User: The target is an SCP2 domain-containing protein from Candidatus Thorarchaeota. Its site is mostly helical, with a little strand and loop, and the binder is a nanobody.

Target: MTNDEIIAQIRELGKRFDDPKIQRRFKEFNKTLQFVFPDIDMQIYMRIGDAELLEVTEGTTDAEMTVTMDSAVFFRIMDKSESPMAAYQAGKLKTKGEVPDLLKLQKLML

Starting nanobody: QVQLQQSGGGLVQAGGSLRLSCAASGRTFSSGWMGWFRQAPGKEREFVGGIYLEDSRTTYADSVRGRFTISRDDAKATVYLQMNSLKPEDTAVYYCATLPPELQDNGFAAGLIWGQGTQVTVSS

In silico complex, binder last:
Amino acid sequence: MTNDEIIAQIRELGKRFDDPKIQRRFKEFNKTLQFVFPDIDMQIYMRIGDAELLEVTEGTTDAEMTVTMDSAVFFRIMDKSESPMAAYQAGKLKTKGEVPDLLKLQKLML
Amino acid sequence: QVQLQQSGGGLVQAGGSLRLSCAASGRTFSSGWMGWFRQAPGKEREFVGGIYLEDSRTTYADSVRGRFTISRDDAKATVYLQMNSLKPEDTAVYYCATLPPELQDNGFAAGLIWGQGTQVTVSS
């Protein structure tokens, strides 16, 4: 799994902001999501502003939300072969952030 | 088993005040998170405000900041939502919720426990 494939999947996640329901849920939401992929030693962050993906950048930043998982878990979540809840319950997924932010992140990734 | 019992809703004129209560049973009140959401007819349930029980740090949605205040009474294992300067758009069913501390670092707020809901109606 290459860095370019991970970045492509994060940009695919950002296309969910084309859905009017997601746009409404993320109105006035201006926060950064940090991804951490320990299996490939990769960190990427996505900046979200008013239901738009504004930036996808390799590296670390002071983000309001962090998700940590192996890259294979992320691909299974994105292709819907594994739910984020099941991954969490199995200890494959960790999150950090304010509770309302994490709940909104759940709605983006499902 | 954690259970949440809500009280304190009702009908009030615009500009008035109400205080909602959320009593928790089956847990200690020293850590974790408790908060308030609301849902108007035909709308998504939205965040109102919350409190981290370890340090009493509060956060509020922009739409209620400055008008609503969260407080706690540890002896009663109860969190309060004081709602001042109420507007017709505050009309909703208000839900309290809690997230145990062991789950805050390990999920998308998985395991939120919800109260039964309390109707608040603000007449114009």
């Amino acid at each position: 799994m290459t860095n370019d494939e991970i970045i492509a999947q994060i940009r695919e996640l950002g296309k969910r902001f084309d859905d009017p329901k997601i746009q409404r849920r993320f109105k006035e939401f201006n926060k950064t999501l940090q991804f951490v992929f320990p299996d490939i030693d990769m960190q990427i962050y996505m900046r979200i502003g008013d239901a738009e993906l504004l930036e996808v950048t390799e590296g670390t930043t002071d983000a309001e939300m962090t998700v940590t998982m192996d890259s294979a878990v992320f691909f299974r979540i994105m292709d819907k072969s594994e739910s984020p809840m099941a991954a969490y319950q199995a200890g494959k997924l960790k999150t950090k952030g304010e509770v309302p932010d994490l709940l909104k992140l759940q709605k983006l990734m499902l | 088993q954690v259970q949440l019992q809500q009280s304190g809703g009702g009908l009030v004129q615009a500009g008035g005040s109400l205080r909602l209560s959320c009593a928790a049973s089956g847990r200690t009140f020293s850590s974790g998170w408790m908060g308030w959401f609301r849902q108007a007819p035909g709308k998504e349930r939205e965040f109102v405000g919350g409190i981290y029980l370890e340090d009493s740090r509060t956060t509020y949605a922009d739409s209620v900041r400055g008008r609503f205040t969260i407080s706690r009474d540890d002896a009663k294992a109860t969190v309060y939502l004081q709602m001042n300067s109420l507007k017709p758009e505050d009309t909703a069913v208000y839900y309290c919720a809690t997230l145990p501390p062991e789950l805050q670092d390990n999920g998308f707020a998985a395991g939120l426990i919800w109260g039964q809901g309390t109707q608040v109606t603000v007449s114009s």

How do they meet?

Advisor: All structures and outcomes here are computed predictions, untested by experiment. Numbering is sequential along each chain, with no antibody scheme.

The binder's CDR3 loop sets Phe108 among the target's Pro84, Leu93, Thr95, Leu105, Gln106 and Met109. CDR2 meets target Glu98, while framework residues touch target Arg25, Pro100 and Leu103. Each mutant is compared with the reference, the best design so far.

User: Tell me what Phe108 to Tyr does to affinity.

Advisor: It leaves predicted affinity about unchanged, so the reference stays. The more polar ring loses packing against target Leu93, Thr95, Leu105 and Met109. New packing on Met85 and Tyr88, plus backbone hydrogen bonds to Tyr88 and Thr95, may compensate.

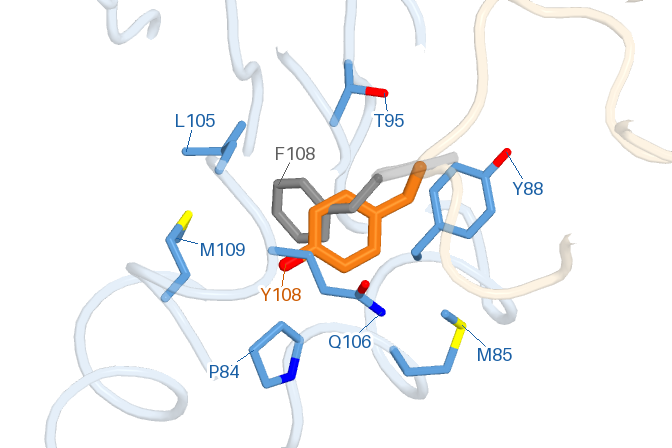
Phe108 to Tyr, with the old side chain gray, the new orange, and target residues, including Met85 and Tyr88, blue. The close-ups each come from a single predicted structure, whose polar contacts are dashed; a bond that most other predictions lack is treated as absent in the text.

User: Is Phe108 to Trp likely to make the binder stickier?

Advisor: No, it is predicted to be about as sticky, and is not kept. The larger ring trades target Pro84 for Leu102 and retains the other partners, suggesting that this hydrophobic pocket accepts several aromatic shapes.

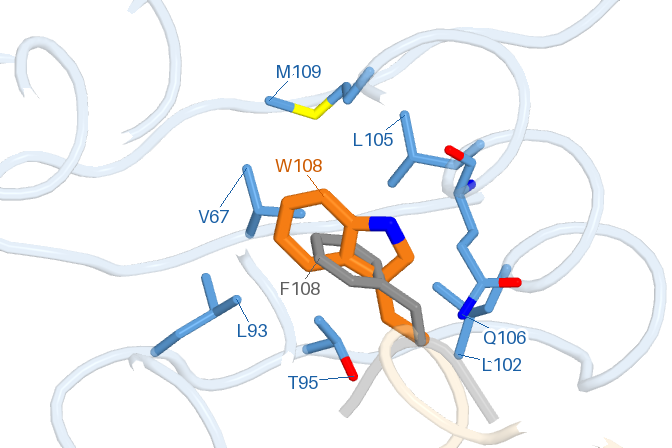
Phe108 to Trp among target Leu93, Leu102, Leu105 and Met109.

User: Does Gly107 to Leu, in CDR3, bring stronger binding?

Advisor: No, modelled binding roughly matches the reference, so glycine stays. Leucine keeps the backbone hydrogen bond to target Thr95 and adds packing on Thr95, Leu102, Leu105 and Gln106. Binder residues 108 to 110 each lose a contact, perhaps cancelling the gain.

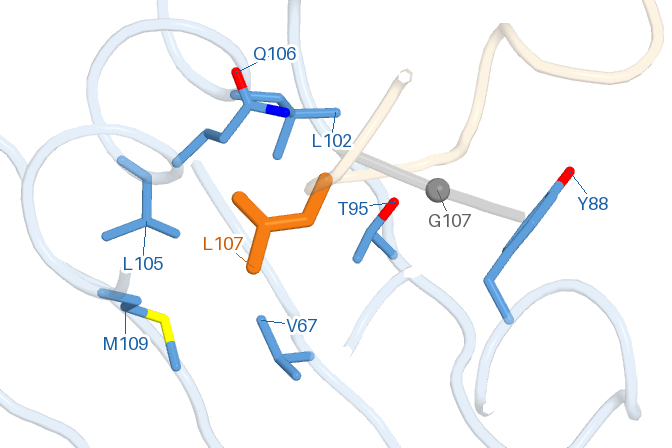
Gly107 to Leu beside target Thr95, Leu102, Leu105 and Gln106.

User: What does Phe108 to Glu do to affinity?

Advisor: It lowers predicted affinity sharply and is dropped. The binder no longer has a reliable placement. The likely cause is trading a ring that fills a largely nonpolar pocket for a charged group that prefers water.

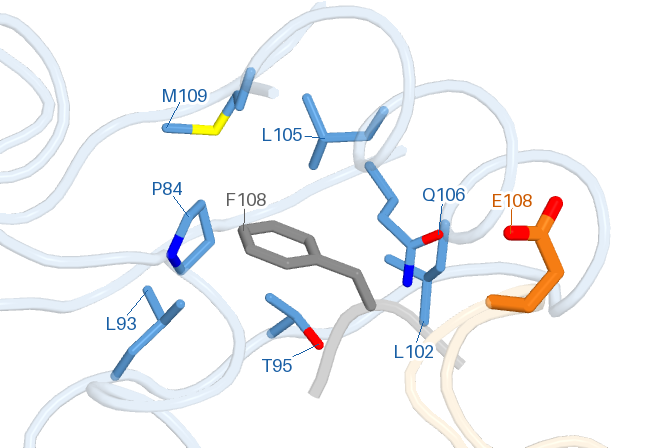
Phe108 to Glu, overlaid on the reference pose, with target Leu93, Leu105 and Met109.

User: Are Tyr52 to Arg, Arg57 to Tyr and Gly107 to Asn together likely to make it stickier?

Advisor: No, it is predicted to be far less sticky, with no dependable pose, and none is kept. In the reference, CDR2's Tyr52 hydrogen-bonds to target Glu98, Arg57 forms a salt bridge with that glutamate, and Gly107 makes a backbone hydrogen bond to target Thr95. With all three replaced, no single one can be blamed.

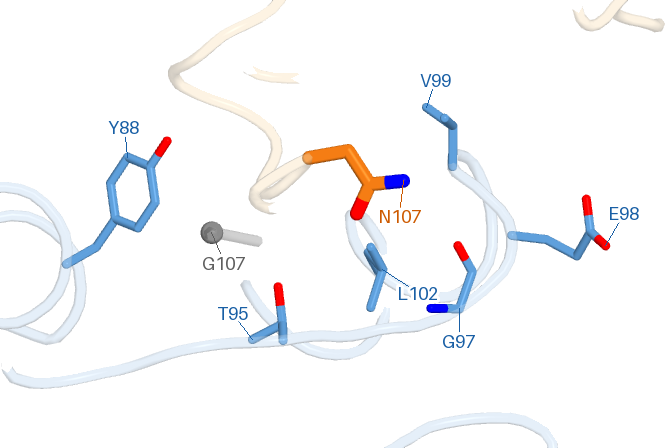
Gly107 to Asn, overlaid on the reference pose, with target Tyr88, Thr95 and Glu98.

User: Does Tyr52 to Ile alone strengthen binding?

Advisor: No, computed binding weakens greatly, so tyrosine stays. No convincing complex emerges. Tyrosine both rests against target Glu98 and hydrogen-bonds to it, a double role that the shorter, nonpolar isoleucine presumably cannot fill.

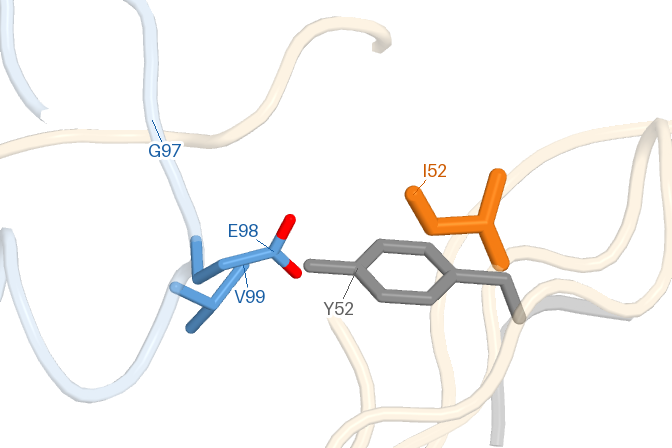
Tyr52 to Ile near target Gly97, Glu98 and Val99.

User: Tell me what combining Tyr52 to Lys, Asp105 to His and Phe108 to Gln does to affinity.

Advisor: It lowers predicted affinity, and the reference stands. The binder sits differently, with Lys52 forming a salt bridge to target Glu98. His105 loses aspartate's faint contact with target Thr95 and Lys96. Gln108 leaves most of the pocket, touching target Thr95 and hydrogen-bonding to Thr68. Lost hydrophobic packing is a plausible cost, though it is not isolated here.

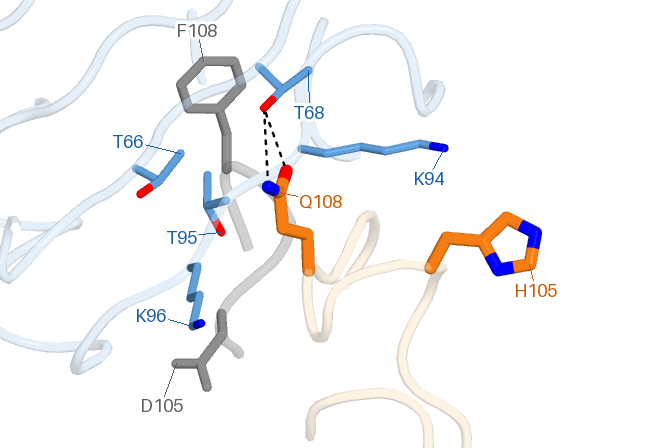
Phe108 to Gln and Asp105 to His, with the old binder overlaid on the new pose, near target Thr68, Thr95 and Lys96.

User: Is Glu54 to Ser, in CDR2, likely to make it stickier?

Advisor: Yes, it is predicted to be stickier and becomes the reference. Neither residue steadily touches the target, so direct contacts do not explain this. Elsewhere, binder Glu44 gains a salt bridge with target Arg24 and binder Tyr52 reaches target Val99, while binder Ala110 leaves target Tyr88.

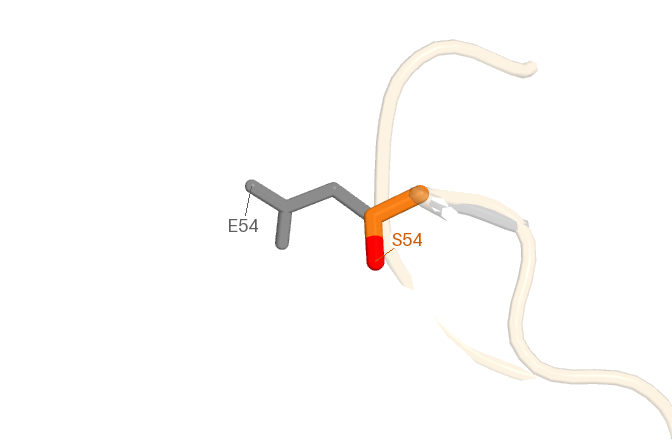
Glu54 to Ser, with the old binder overlaid on the new pose and no target residue near enough to draw.

User: Does Asp105 to Asn bring stronger binding than this reference?

Advisor: Yes, stronger binding is predicted, and the replacement is carried forward. Both CDR3 residues only graze target Val99 and Leu102. Binder Asn106 gains packing on target Thr95, while the bridge to target Arg24 disappears. Removing a charge beside nonpolar surface may help, but the contacts leave that uncertain.

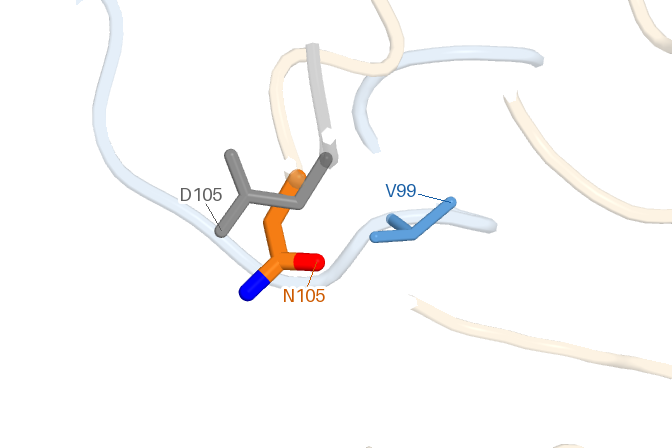
Asp105 to Asn near target Val99.

User: What does Gly107 to Ala do to affinity?

Advisor: It leaves expected affinity about the same and is not kept. Glycine now only skims the target, whereas alanine presses against target Val99 and Leu103 and makes a backbone hydrogen bond to Gln106. Possibly offsetting this, binder Trp33 loses target Pro100 and binder Asn106 loses its packing on target Thr95.

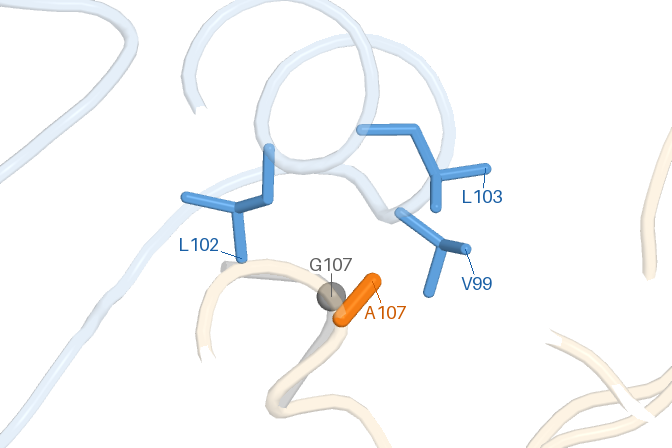
Gly107 to Ala beside target Val99, Leu102 and Leu103.

User: Are Thr59 to Leu, Ala110 to Gly and Leu112 to Ser together likely to make it stickier?

Advisor: Yes, this mutant is predicted to be stickier, and all three enter the reference. In CDR2, Thr59 hardly reaches target Glu98, while leucine lies against both Glu98 and Pro100. In CDR3, Gly110 gives up a backbone hydrogen bond to target Gln106, and Ser112 retains little of leucine's contact with target Leu103. Binder Phe37 now covers that residue, and the bridge to target Arg24 returns. The added nonpolar packing may help, but credit belongs to the set.

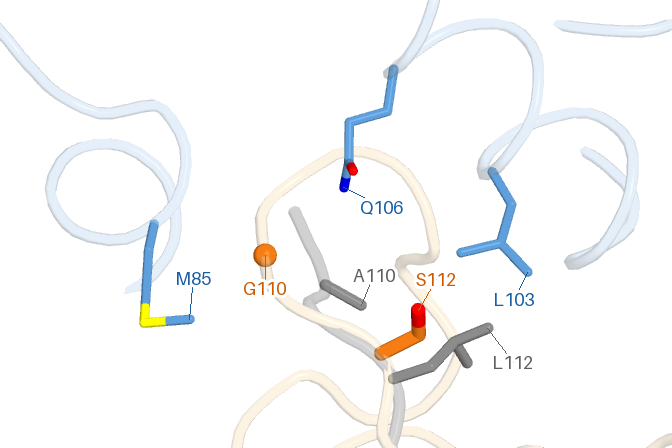
Ala110 to Gly and Leu112 to Ser near target Met85, Leu103 and Gln106.

User: Does Ala109 to Val, in CDR3, strengthen binding?

Advisor: No, modelled binding is about level with the reference, so alanine stays. Alanine touches target Tyr88 and shares a backbone-to-backbone hydrogen bond with Met85. Valine lacks that bond but contacts target Pro84, Met85 and Tyr88, apparently an even trade.

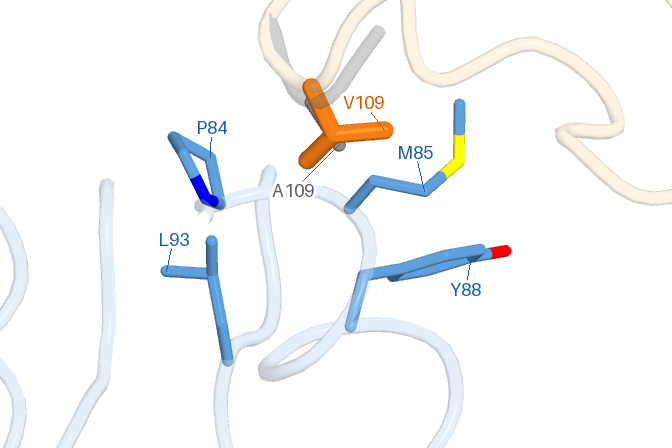
Ala109 to Val beside target Pro84, Met85 and Tyr88.

User: Tell me what Gly107 to Arg does to affinity.

Advisor: It lowers predicted affinity greatly and is discarded. The reference's glycine makes a backbone hydrogen bond to target Gln106, whereas the mutant cannot be placed with confidence. A long, charged side chain probably suits the nearby target valine and leucines poorly.

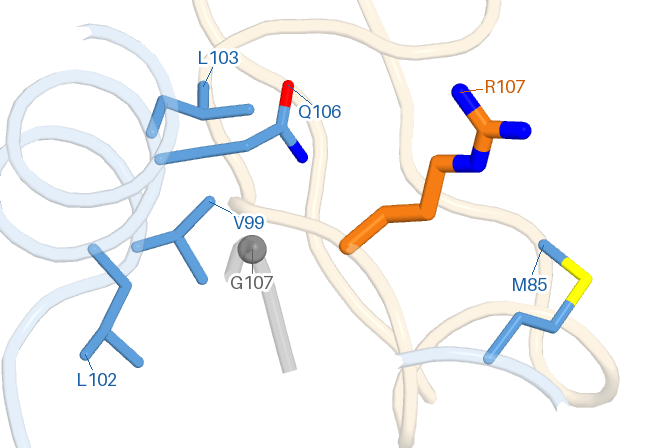
Gly107 to Arg, overlaid on the reference pose, with target Val99, Leu102, Leu103 and Gln106.

User: Is Ala109 to Gly likely to make it stickier?

Advisor: No, it is expected to be far less sticky, and alanine remains. The binding pose becomes uncertain. Glycine removes the methyl group near target Tyr88 and may loosen the backbone that bonds to Met85. Since valine is tolerated, this position seems to need at least a small side chain.

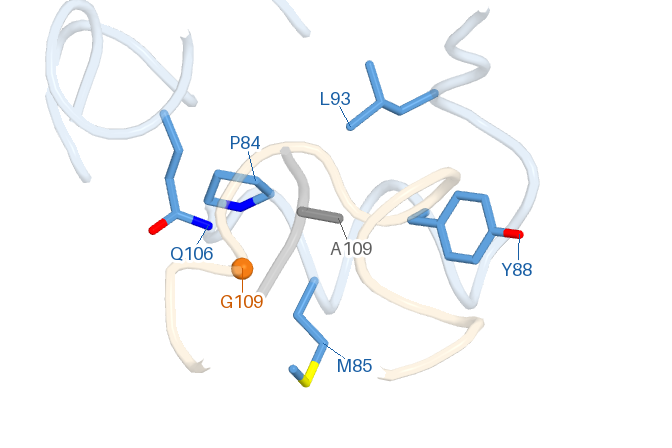
Ala109 to Gly, overlaid on the reference pose, with target Pro84, Met85 and Tyr88.

User: Does Gly107 to Phe bring stronger binding?

Advisor: No, predicted binding is much weaker, and the reference holds. Phenylalanine keeps the bond to target Gln106 and adds packing on Leu102 and Gln106. However, binder Phe37 loses target Leu103, and the binder's own Leu103 loses target Met85 and Tyr88. The ring may displace more useful contacts. Bulk alone is an incomplete explanation, since leucine is tolerated here in the starting design.

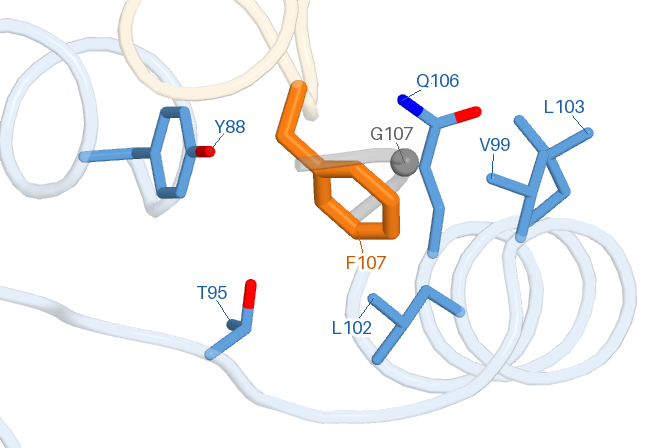
Gly107 to Phe among target Tyr88, Leu102, Leu103 and Gln106.

User: What do Leu59 to Ala, Phe108 to Leu and Gly110 to Gln together do to affinity?

Advisor: They lower predicted affinity severely, and none is kept. The mutant finds no well-defined position on the target. In the reference, Leu59 lies against target Glu98 and Pro100, Phe108 fills the hydrophobic pocket, and Gly110 just brushes target Met85 and Gln106. Smaller side chains at 59 and 108 may lose packing, and glutamine may crowd the loop, but their effects cannot be separated.

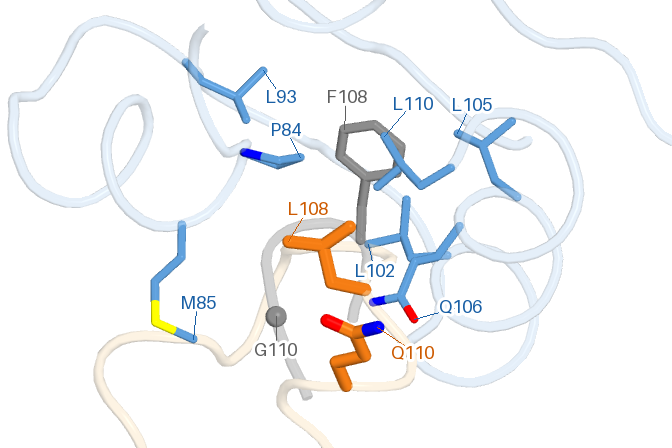
Phe108 to Leu and Gly110 to Gln, overlaid on the reference pose, with target Met85, Leu93, Leu105 and Gln106.

User: Is the binder's Leu103 to Ile likely to make it stickier?

Advisor: No, it is computed to be far less sticky, so leucine stays. This CDR3 leucine rests on target Met85 and Tyr88, and its isomer yields no trustworthy pose. Isoleucine is similarly hydrophobic but branches nearer the backbone, which may spoil the fit or the loop's shape.

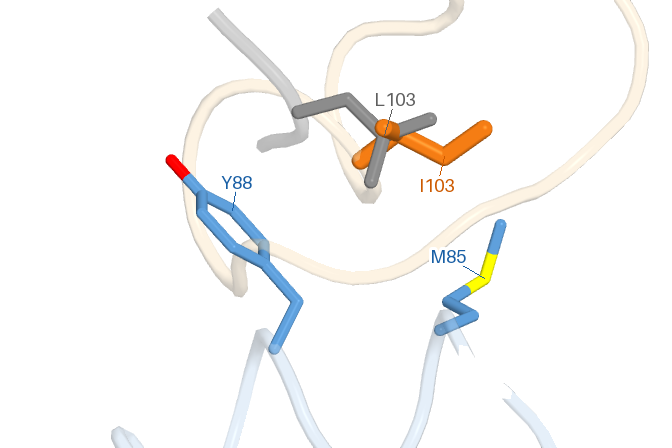
Binder Leu103 to Ile, overlaid on the reference pose, with target Met85 and Tyr88.

User: Which design is best overall?

Advisor: The one carrying Glu54 to Ser, Thr59 to Leu, Asp105 to Asn, Ala110 to Gly and Leu112 to Ser. It is predicted to bind far better than the start, with a confidently modelled interface.

Final nanobody: QVQLQQSGGGLVQAGGSLRLSCAASGRTFSSGWMGWFRQAPGKEREFVGGIYLSDSRTLYADSVRGRFTISRDDAKATVYLQMNSLKPEDTAVYYCATLPPELQNNGFAGGSIWGQGTQVTVSS

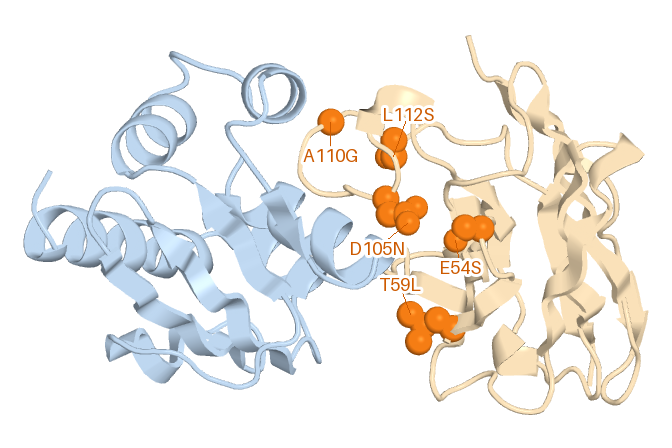
The final complex, with the target pale blue, the binder pale orange, and side chains differing from the start as orange spheres.

User: What does this target want from a binder?

Advisor: The predictions favor an aromatic residue at binder position 108, with phenylalanine filling the pocket around target Leu93, Leu105 and Met109. Beside it, they favor leucine at binder 103 and alanine or valine at 109, against target Met85 and Tyr88. Glycine suffices at binder 107, where added contacts bring no predicted gain.

In CDR2, they favor keeping Tyr52's ring and hydrogen bond at target Glu98. Binder Arg57 supplies a complementary charge there, though it is never replaced alone. Binder Trp33, Phe37, Phe47 and Leu59 cover the nonpolar patch of target Val99, Pro100 and Leu103, while binder Glu44 pairs with target Arg24. Neutral serine at binder 54 and asparagine at 105 are preferred to the original acids, and Leu59, Gly110 and Ser112 are favored as a group.

The predictions argue against glutamate at binder 108, arginine or phenylalanine at 107, glycine at 109, and isoleucine at 52 or 103.